User: The target is a bacterial TfoX N-terminal domain-containing protein.

Target sequence: MIEVKVNPYRDKLESLLKKVRPRLSSTHNLEFKKCFGAVAGYVNGNIFISCGKFGVALKLPPEALAMLFKEKGVKPLKYFPNGHVKKEYAVLSQHILNEPARLKKLVNKSIKFSQK

Starting nanobody, numbered sequentially along the chain: EVQLVESGGGVVQPGGSLRLSCAASGFTFSDYNMYWYRQAAGIERELIAAISEDGDTEYVDSVKGRFTISRDNSENTMYLQMNSLRAEDTGLYYCARDNDGDGDGYFSRLEYISWGQGTLVTVSS

Computed backbone of the complex, before any changes:
């Protein structure tokens, strides 16, 4: 029997992207990959977003990260609880996740940054 | 230079056990998170287990409860104890250190990872 499993983190990323509808051209290839209990989103083979027990994290340029880290509830990304901080990422607060227009701007910026 | 040498692979019946070892040299082993990957024929290498420098562990669901990653920093050695082996566990097992700037192995591009030569595990009935 082939096990068909719903991955809640993949579902969360897919729902998020469906809601914010980022600017993707016909040449952008969106893929998801799993690593342990986390799922990451890629455009043209470059990671821009991940989701796991830590929440939803975006890969972002330094100036965007600096502004985000001033906000309550935004945290650095660690895949291990006592592990290294993944530079270039911010874990978004629930407040930001509940603001579709702002989230869309952040996701678009993340996709653009990932393509450099 | 970074060197990783895996050993302990072999042929085993389903339900059997193997213990893999990874001897590390050329870097300060205790400062790095370490990883086991495996590769079945025709498939990309997959990360299956990780151990942080502080001993925190993670496993993919398919091996959780059956495999145990551990490390001995005094011996510069990482281990993978594999119990209750299944046919789908057959593959080439690689010890790995992530060279990506954050060193955690999650979602790292394969070209940024230091690998050993691999040790073959065959589970056959």
């Amino acid at each position: 029997m082939i096990e068909v499993k719903v991955n809640p983190y993949r579902d969360k990323l897919e729902s998020l992207l469906k809601k914010v509808r980022p600017r993707l051209s016909s040449t952008h290839n969106l893929e998801f990959k799993k690593c342990f209990g986390a799922v990451a989103g890629y455009v043209n083979g470059n990671i821009f977003i991940s989701c796991g027990k830590f929440g939803v994290a975006l890969k972002l340029p330094p100036e965007a990260l600096a502004m985000l880290f001033k906000e309550k509830g935004v945290k650095p990304l660690k895949y291990f609880p006592n592990g290294h901080v993944k530079k270039e990422y911010a874990v978004l607060s629930q407040h930001i996740l509940n603001e579709p227009a702002r989230l869309k701007k952040l996701v678009n910026k993340s996709i653009k940054f990932s393509q450099k | 230079e970074v060197q990783l040498v895996e050993s302990g692979g072999g042929v085993v019946q389903p339900g059997g056990s193997l213990r893999l070892s990874c001897a590390a040299s050329g870097f300060t082993f205790s400062d790095y998170n370490m990883y086991w990957y495996r590769q079945a024929a025709g498939i990309e290498r997959e990360l299956i287990a990780a151990i942080s420098e502080d001993g925190d562990t993670e496993y993919v669901d398919s091996v959780k409860g059956r495999f145990t990653i551990s490390r001995d920093n005094s011996e510069n050695t990482m281990y993978l104890q594999m119990n209750s082996l299944r046919a789908e566990d057959t593959g080439l097992y690689y010890c790995a250190r992530d060279n990506d700037g954050d060193g955690d192995g999650y979602f790292s591009r394969l070209e940024y990872i230091s690998w050993g030569q691999g040790t073959l595990v065959t589970v056959s009935s």

Model: Every structure and outcome here is predicted, and none comes from measurement.

User: What does p.Asp54Gly do to the nanobody?

Model: Asp54, in CDR2, only grazes target Asn82. The design is predicted to bind better and becomes the reference for comparison. Gly54 forms a backbone-to-backbone hydrogen bond with Asn82, and binder Glu53 reaches target Gly83 and His84. Glycine's flexibility probably lets the loop settle closer.

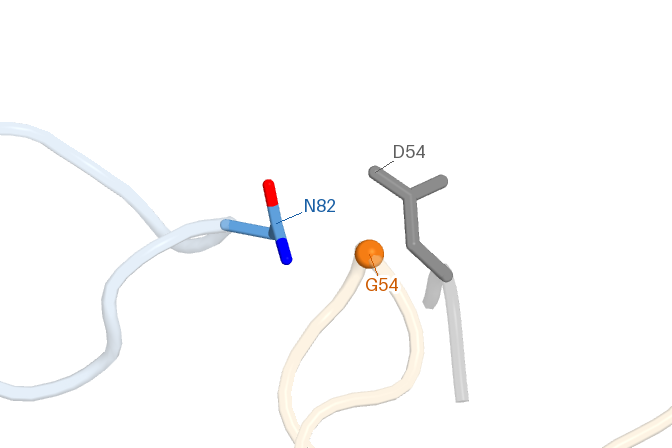
p.Asp54Gly beside target Asn82, with the old side chain gray, the new orange and target residues blue. Each close-up shows one of several predicted models, with close polar atoms joined by dashes; a bond that most other predictions lack is treated as absent in the text.

User: What about p.Phe107Tyr?

Model: Phe107, in CDR3, nestles among target Cys35, Ala38, Val39, Ala40, Ile47 and Tyr79. This design is expected to be a much weaker binder. No reliable binding position emerges, perhaps because this largely nonpolar pocket cannot accommodate a hydroxyl.

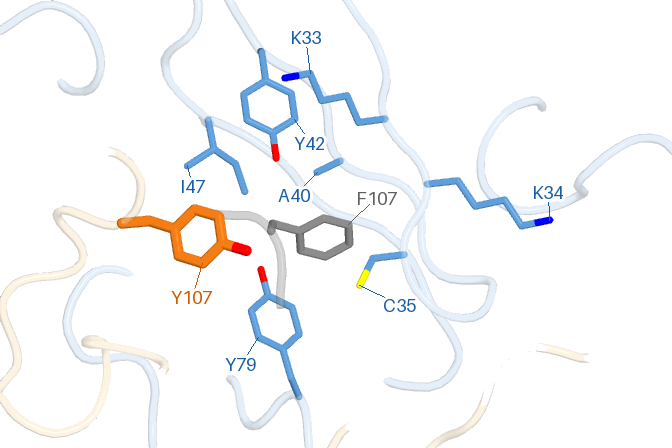
p.Phe107Tyr overlaid on the reference pose, near target Cys35, Ala40, Ile47 and Tyr79.

User: And p.Asn33Asp?

Model: Asn33, in CDR1, rests against target Phe80. Predicted to bind better, the design becomes the reference. Asp33 keeps that contact and hydrogen-bonds to the backbone of target His84, where a carboxylate may be the better acceptor.

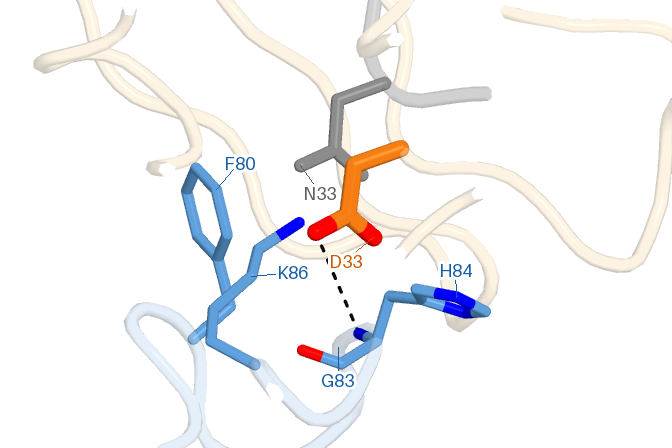
p.Asn33Asp with target Phe80, His84 and Lys86.

User: How do p.Asp31His and p.Glu58Trp fare together?

Model: Asp31's backbone hydrogen-bonds to target His84, while Glu58, in CDR2, lies against target Phe36 and Phe80. The design is predicted to bind worse. Those contacts persist and Trp58 adds target Cys35, but binder Asp33 and Ala50 lose Phe80. The bulky ring may displace them, though neither mutation is tested alone.

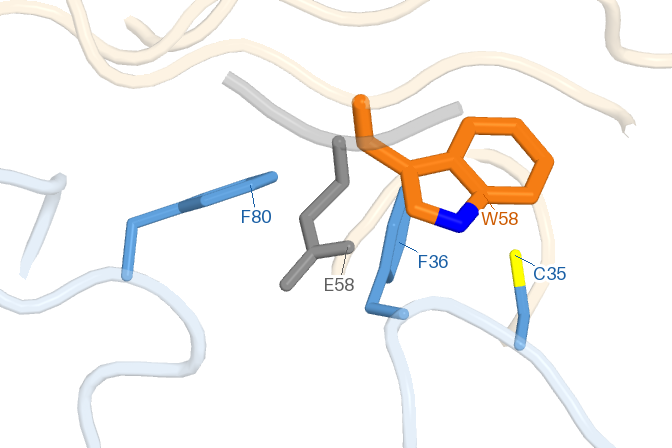
p.Glu58Trp with target Cys35, Phe36 and Phe80.

User: What about p.Glu53Ser, p.Gly105Gln and p.Tyr106Leu?

Model: Glu53 touches target Gly83 and His84, Gly105 skims target Tyr79 and Lys86, and Tyr106 covers target Cys35, Phe36, Tyr79 and Phe80. A weaker binder is expected. Ser53 hydrogen-bonds to target Asn82's backbone, Gln105 finds no lasting partner, and Leu106 loses Phe80. Reduced aromatic packing is one possible cause.

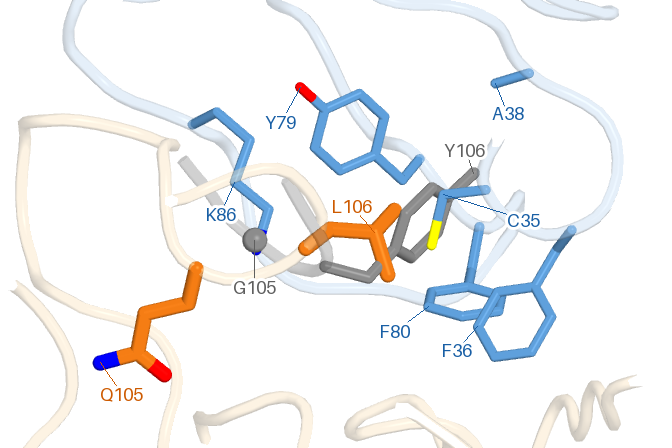
p.Tyr106Leu and p.Gly105Gln near target Phe36, Tyr79, Phe80 and Lys86.

User: What does p.Asp56Gly do?

Model: Asp56, in CDR2, contacts target Phe80 and hydrogen-bonds to both the backbone and side chain of target Asn82. The design is predicted to bind worse. Gly56 merely brushes Phe80, and binder Asp33 and Ser52 also lose hydrogen bonds, suggesting that Asp56 steadies this region.

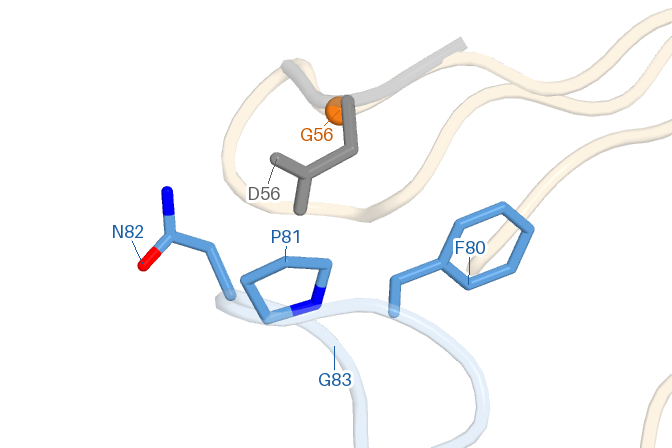
p.Asp56Gly with target Phe80 and Asn82.

User: And p.Ser52Tyr, p.Glu58Ile and p.Asp104Leu combined?

Model: Ser52 meets target Phe80 and Asn82, and Glu58 meets target Phe36 and Phe80. Asp104 forms a salt bridge with target Lys59 and a hydrogen bond with target Tyr89. The design is predicted to bind far worse, with no dependable placement on the target. Crowding at 52 or lost polar pairing at 104 could contribute, but the effects cannot be separated.

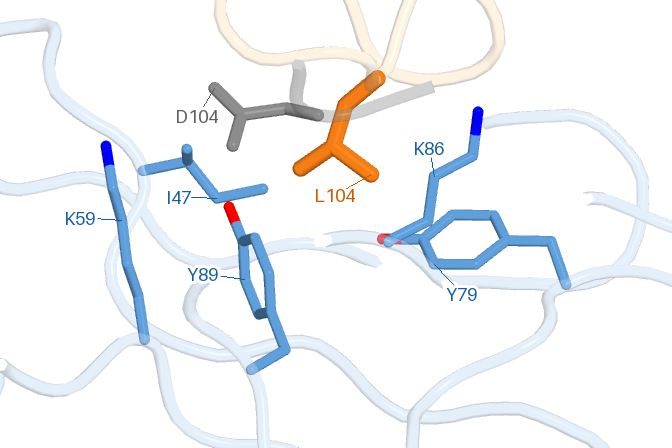
p.Asp104Leu with target Ile47, Lys59 and Tyr89.

User: How about p.Asp56Tyr?

Model: Asp56 lies against target Phe80 and hydrogen-bonds to target Asn82. This design is expected to be a weaker binder. Tyr56 leans on target Phe80 and Pro81, which apparently does not make up for losing Asn82.

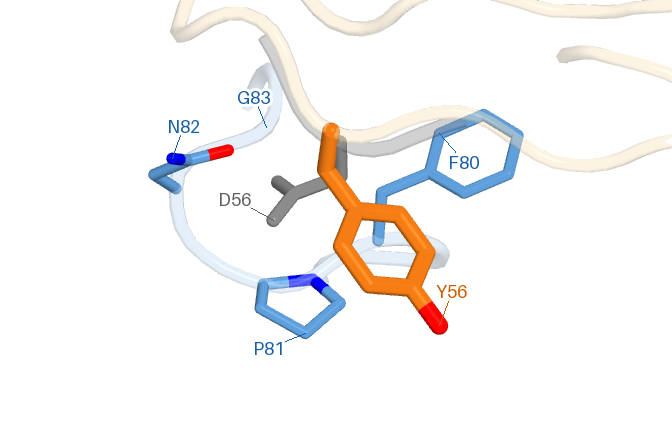
p.Asp56Tyr with target Phe80, Pro81 and Asn82.

User: What happens with p.Glu53Ser and p.Glu58Leu?

Model: Glu53 contacts target Gly83 and His84, and Glu58 contacts target Phe36 and Phe80. A stronger binder is expected, and both mutations enter the reference. Ser53 makes only faint contact and several hydrogen bonds disappear, while Leu58 keeps both rings. Leucine plausibly suits them better than a charged residue, although its contribution is not isolated.

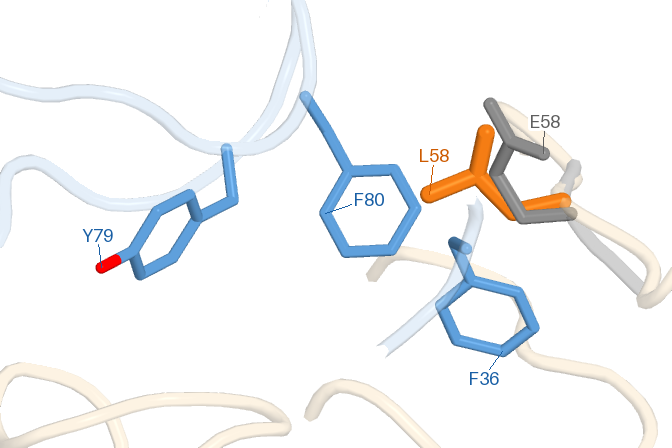
p.Glu58Leu with target Phe36, Tyr79 and Phe80.

User: And p.Gly101Ser?

Model: Gly101, in CDR3, hydrogen-bonds through its backbone to target Lys86. The design is predicted to bind better and becomes the reference. Ser101 keeps that bond and adds packing against target His84, the likely source of the gain.

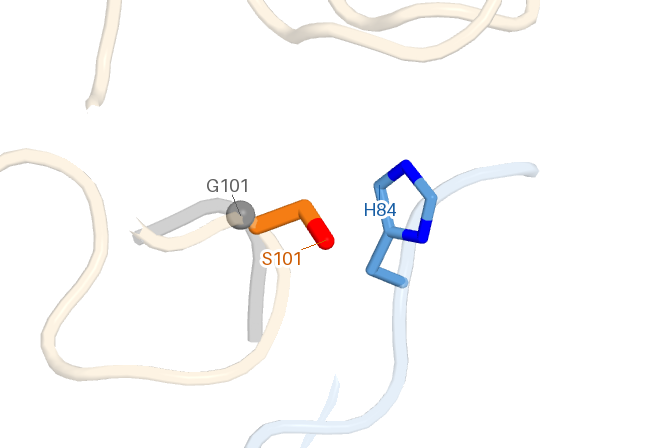
p.Gly101Ser beside target His84.

User: What about p.Asp33Arg, p.Ser52Gly and p.Tyr106Ser?

Model: Asp33 now forms a salt bridge with target Lys86, Ser52 touches target Phe80, and Tyr106 spans target Cys35, Phe36, Tyr79 and Phe80. A much weaker binder is expected, and no convincing complex forms. Arginine may repel Lys86 while the smaller residues give up packing, but no single mutation can be blamed.

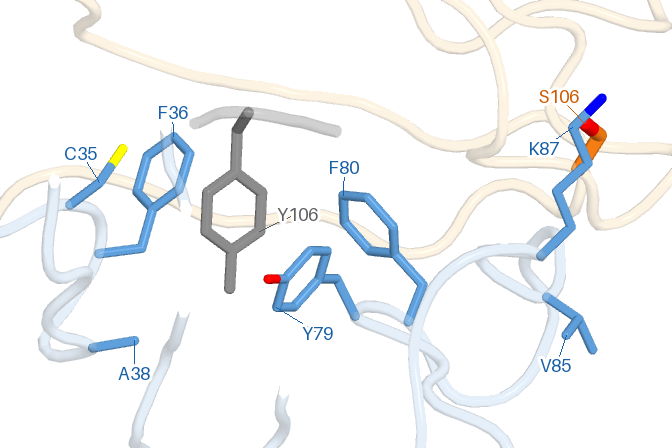
p.Tyr106Ser overlaid on the reference pose, near target Cys35, Phe36, Tyr79 and Phe80.

User: How does p.Asp56Thr fare?

Model: Asp56 touches target Phe80 and Pro81 and hydrogen-bonds to target Asn82. The design is predicted to bind far worse. Thr56 bonds only to Pro81's backbone, and binder Asp33 loses its salt bridge. Losing Asn82 probably matters again, though the contacts do not clearly explain the larger drop.

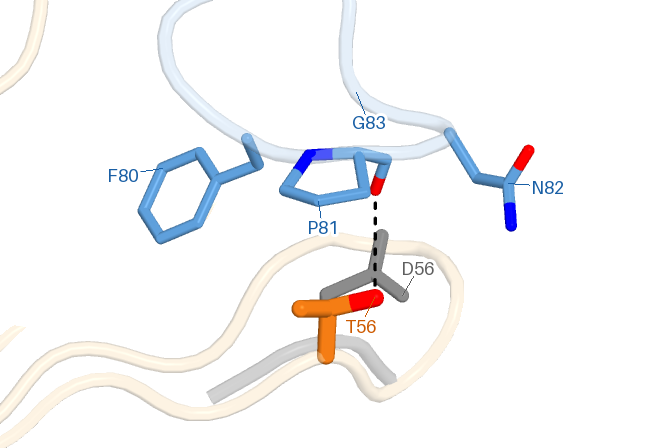
p.Asp56Thr with target Phe80, Pro81 and Asn82.

User: And p.Asp33Glu, p.Asp102Asn and p.Gly103Arg?

Model: Asp33 pairs with target Lys86, Asp102 pairs with target Lys87, and Gly103 grazes target Lys86 and Tyr89. Expected to be a stronger binder, this design becomes the reference. Glu33 keeps its salt bridge and reaches target Phe80. Asn102 gives up its salt bridge but still holds Lys87, adding target His84 and a hydrogen bond to target Val85's backbone. Arg103 forms a salt bridge with target Glu88. The broader grip on this loop may explain the joint gain.

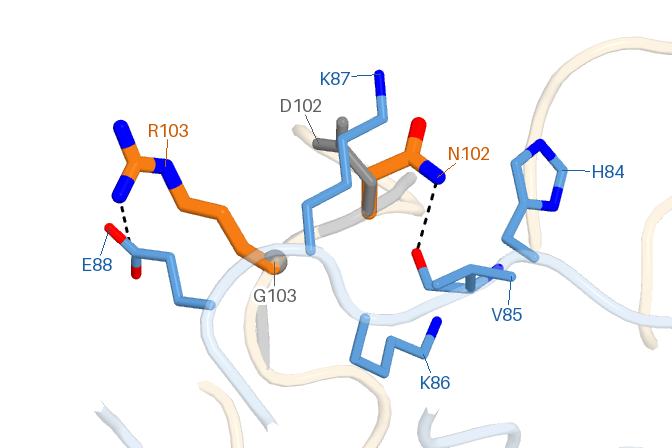
p.Asp102Asn and p.Gly103Arg with target His84 through Glu88.

User: What does p.Ser101Glu do?

Model: Ser101 touches target His84, and its backbone bonds to target Lys86. The design is predicted to bind worse. Glu101 only skims target Lys87, and binder Asn102 loses target Val85 and Lys87. Glutamate may be too long to fit without shifting the loop.

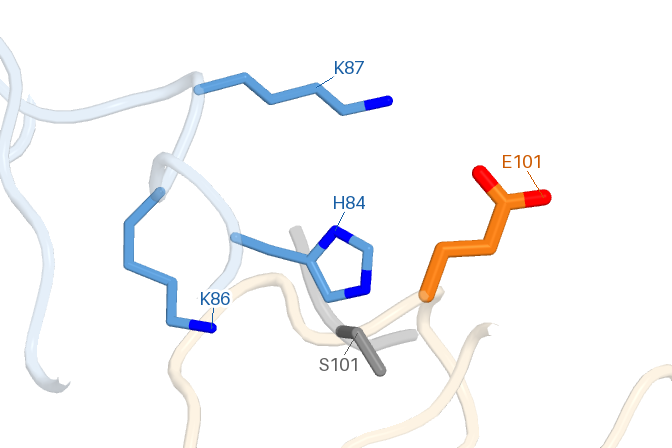
p.Ser101Glu with target His84, Lys86 and Lys87.

User: What about p.Phe107Leu?

Model: Phe107 fills the pocket of target Cys35, Ala38, Val39, Ala40, Ile47, Ser50 and Tyr79. This design is expected to be a far weaker binder. Leu107 stays there but misses Ala38, Val39 and Ser50. Taken with the tyrosine result, this suggests a pocket closely matched to phenylalanine.

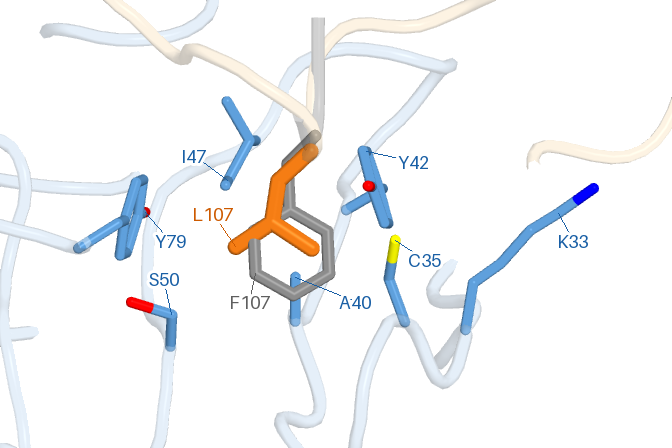
p.Phe107Leu with target Cys35, Ala40, Ile47, Ser50 and Tyr79.

User: And p.Arg103Lys?

Model: Arg103 forms a salt bridge with target Glu88. The design is predicted to bind about as well, and the reference stays. Lys103 only brushes target Lys86, Glu88 and Tyr89, so that bridge probably contributes little.

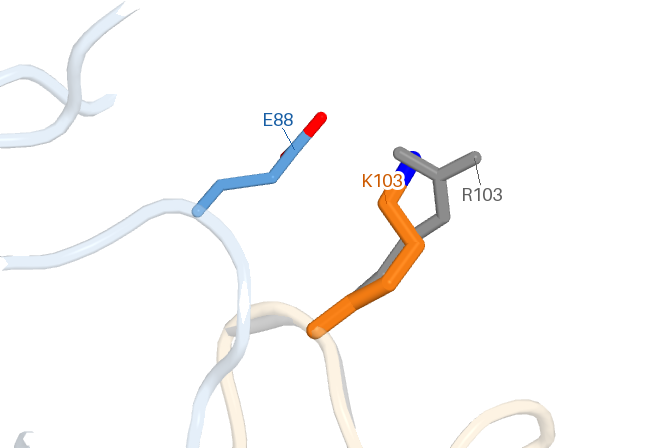
p.Arg103Lys beside target Glu88.

User: How does p.Ser101Gly fare?

Model: Ser101 rests on target His84 and bonds to target Lys86. A weaker binder is expected. Gly101 keeps the backbone bond but loses His84, and binder Asn102 loses target His84 and Val85. Serine seems to support its neighbor too.

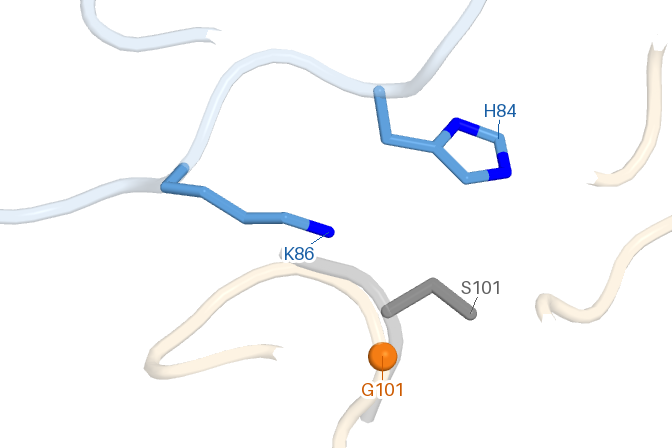
p.Ser101Gly with target His84 and Lys86.

User: Which design ranks highest overall?

Model: The one carrying p.Asn33Glu, p.Glu53Ser, p.Asp54Gly, p.Glu58Leu, p.Gly101Ser, p.Asp102Asn and p.Gly103Arg, which is predicted to bind far better than the start.

Its sequence: EVQLVESGGGVVQPGGSLRLSCAASGFTFSDYEMYWYRQAAGIERELIAAISSGGDTLYVDSVKGRFTISRDNSENTMYLQMNSLRAEDTGLYYCARDNDSNRDGYFSRLEYISWGQGTLVTVSS

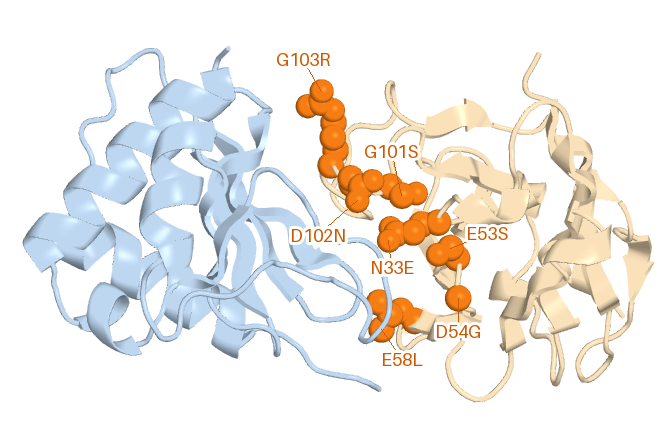
The final complex, target pale blue and binder pale orange, with side chains changed from the start as orange spheres.

User: What does this target want from a binder?

Model: The predictions favor a nonpolar core, with binder Phe107 in the pocket around target Ala40 and Ile47, binder Tyr106 against target Phe36 and Tyr79, and probably leucine at 58 against target Phe36 and Phe80.

Around it, they favor well-placed polar groups: Asp56 for target Asn82, an acid at 33 near target Lys86, and a small serine at 101 for target His84, along with flexible glycine at 54. Binder Asn102 along the target loop and Asp104 facing target Lys59 also appear useful, though neither is tested alone. Position 103 accepts arginine or lysine.

They disfavor tyrosine or leucine at 107, glycine, tyrosine or threonine at 56, and glutamate or glycine at 101. Shrinking binder Tyr106 also looks risky, although that evidence comes only from combined mutations.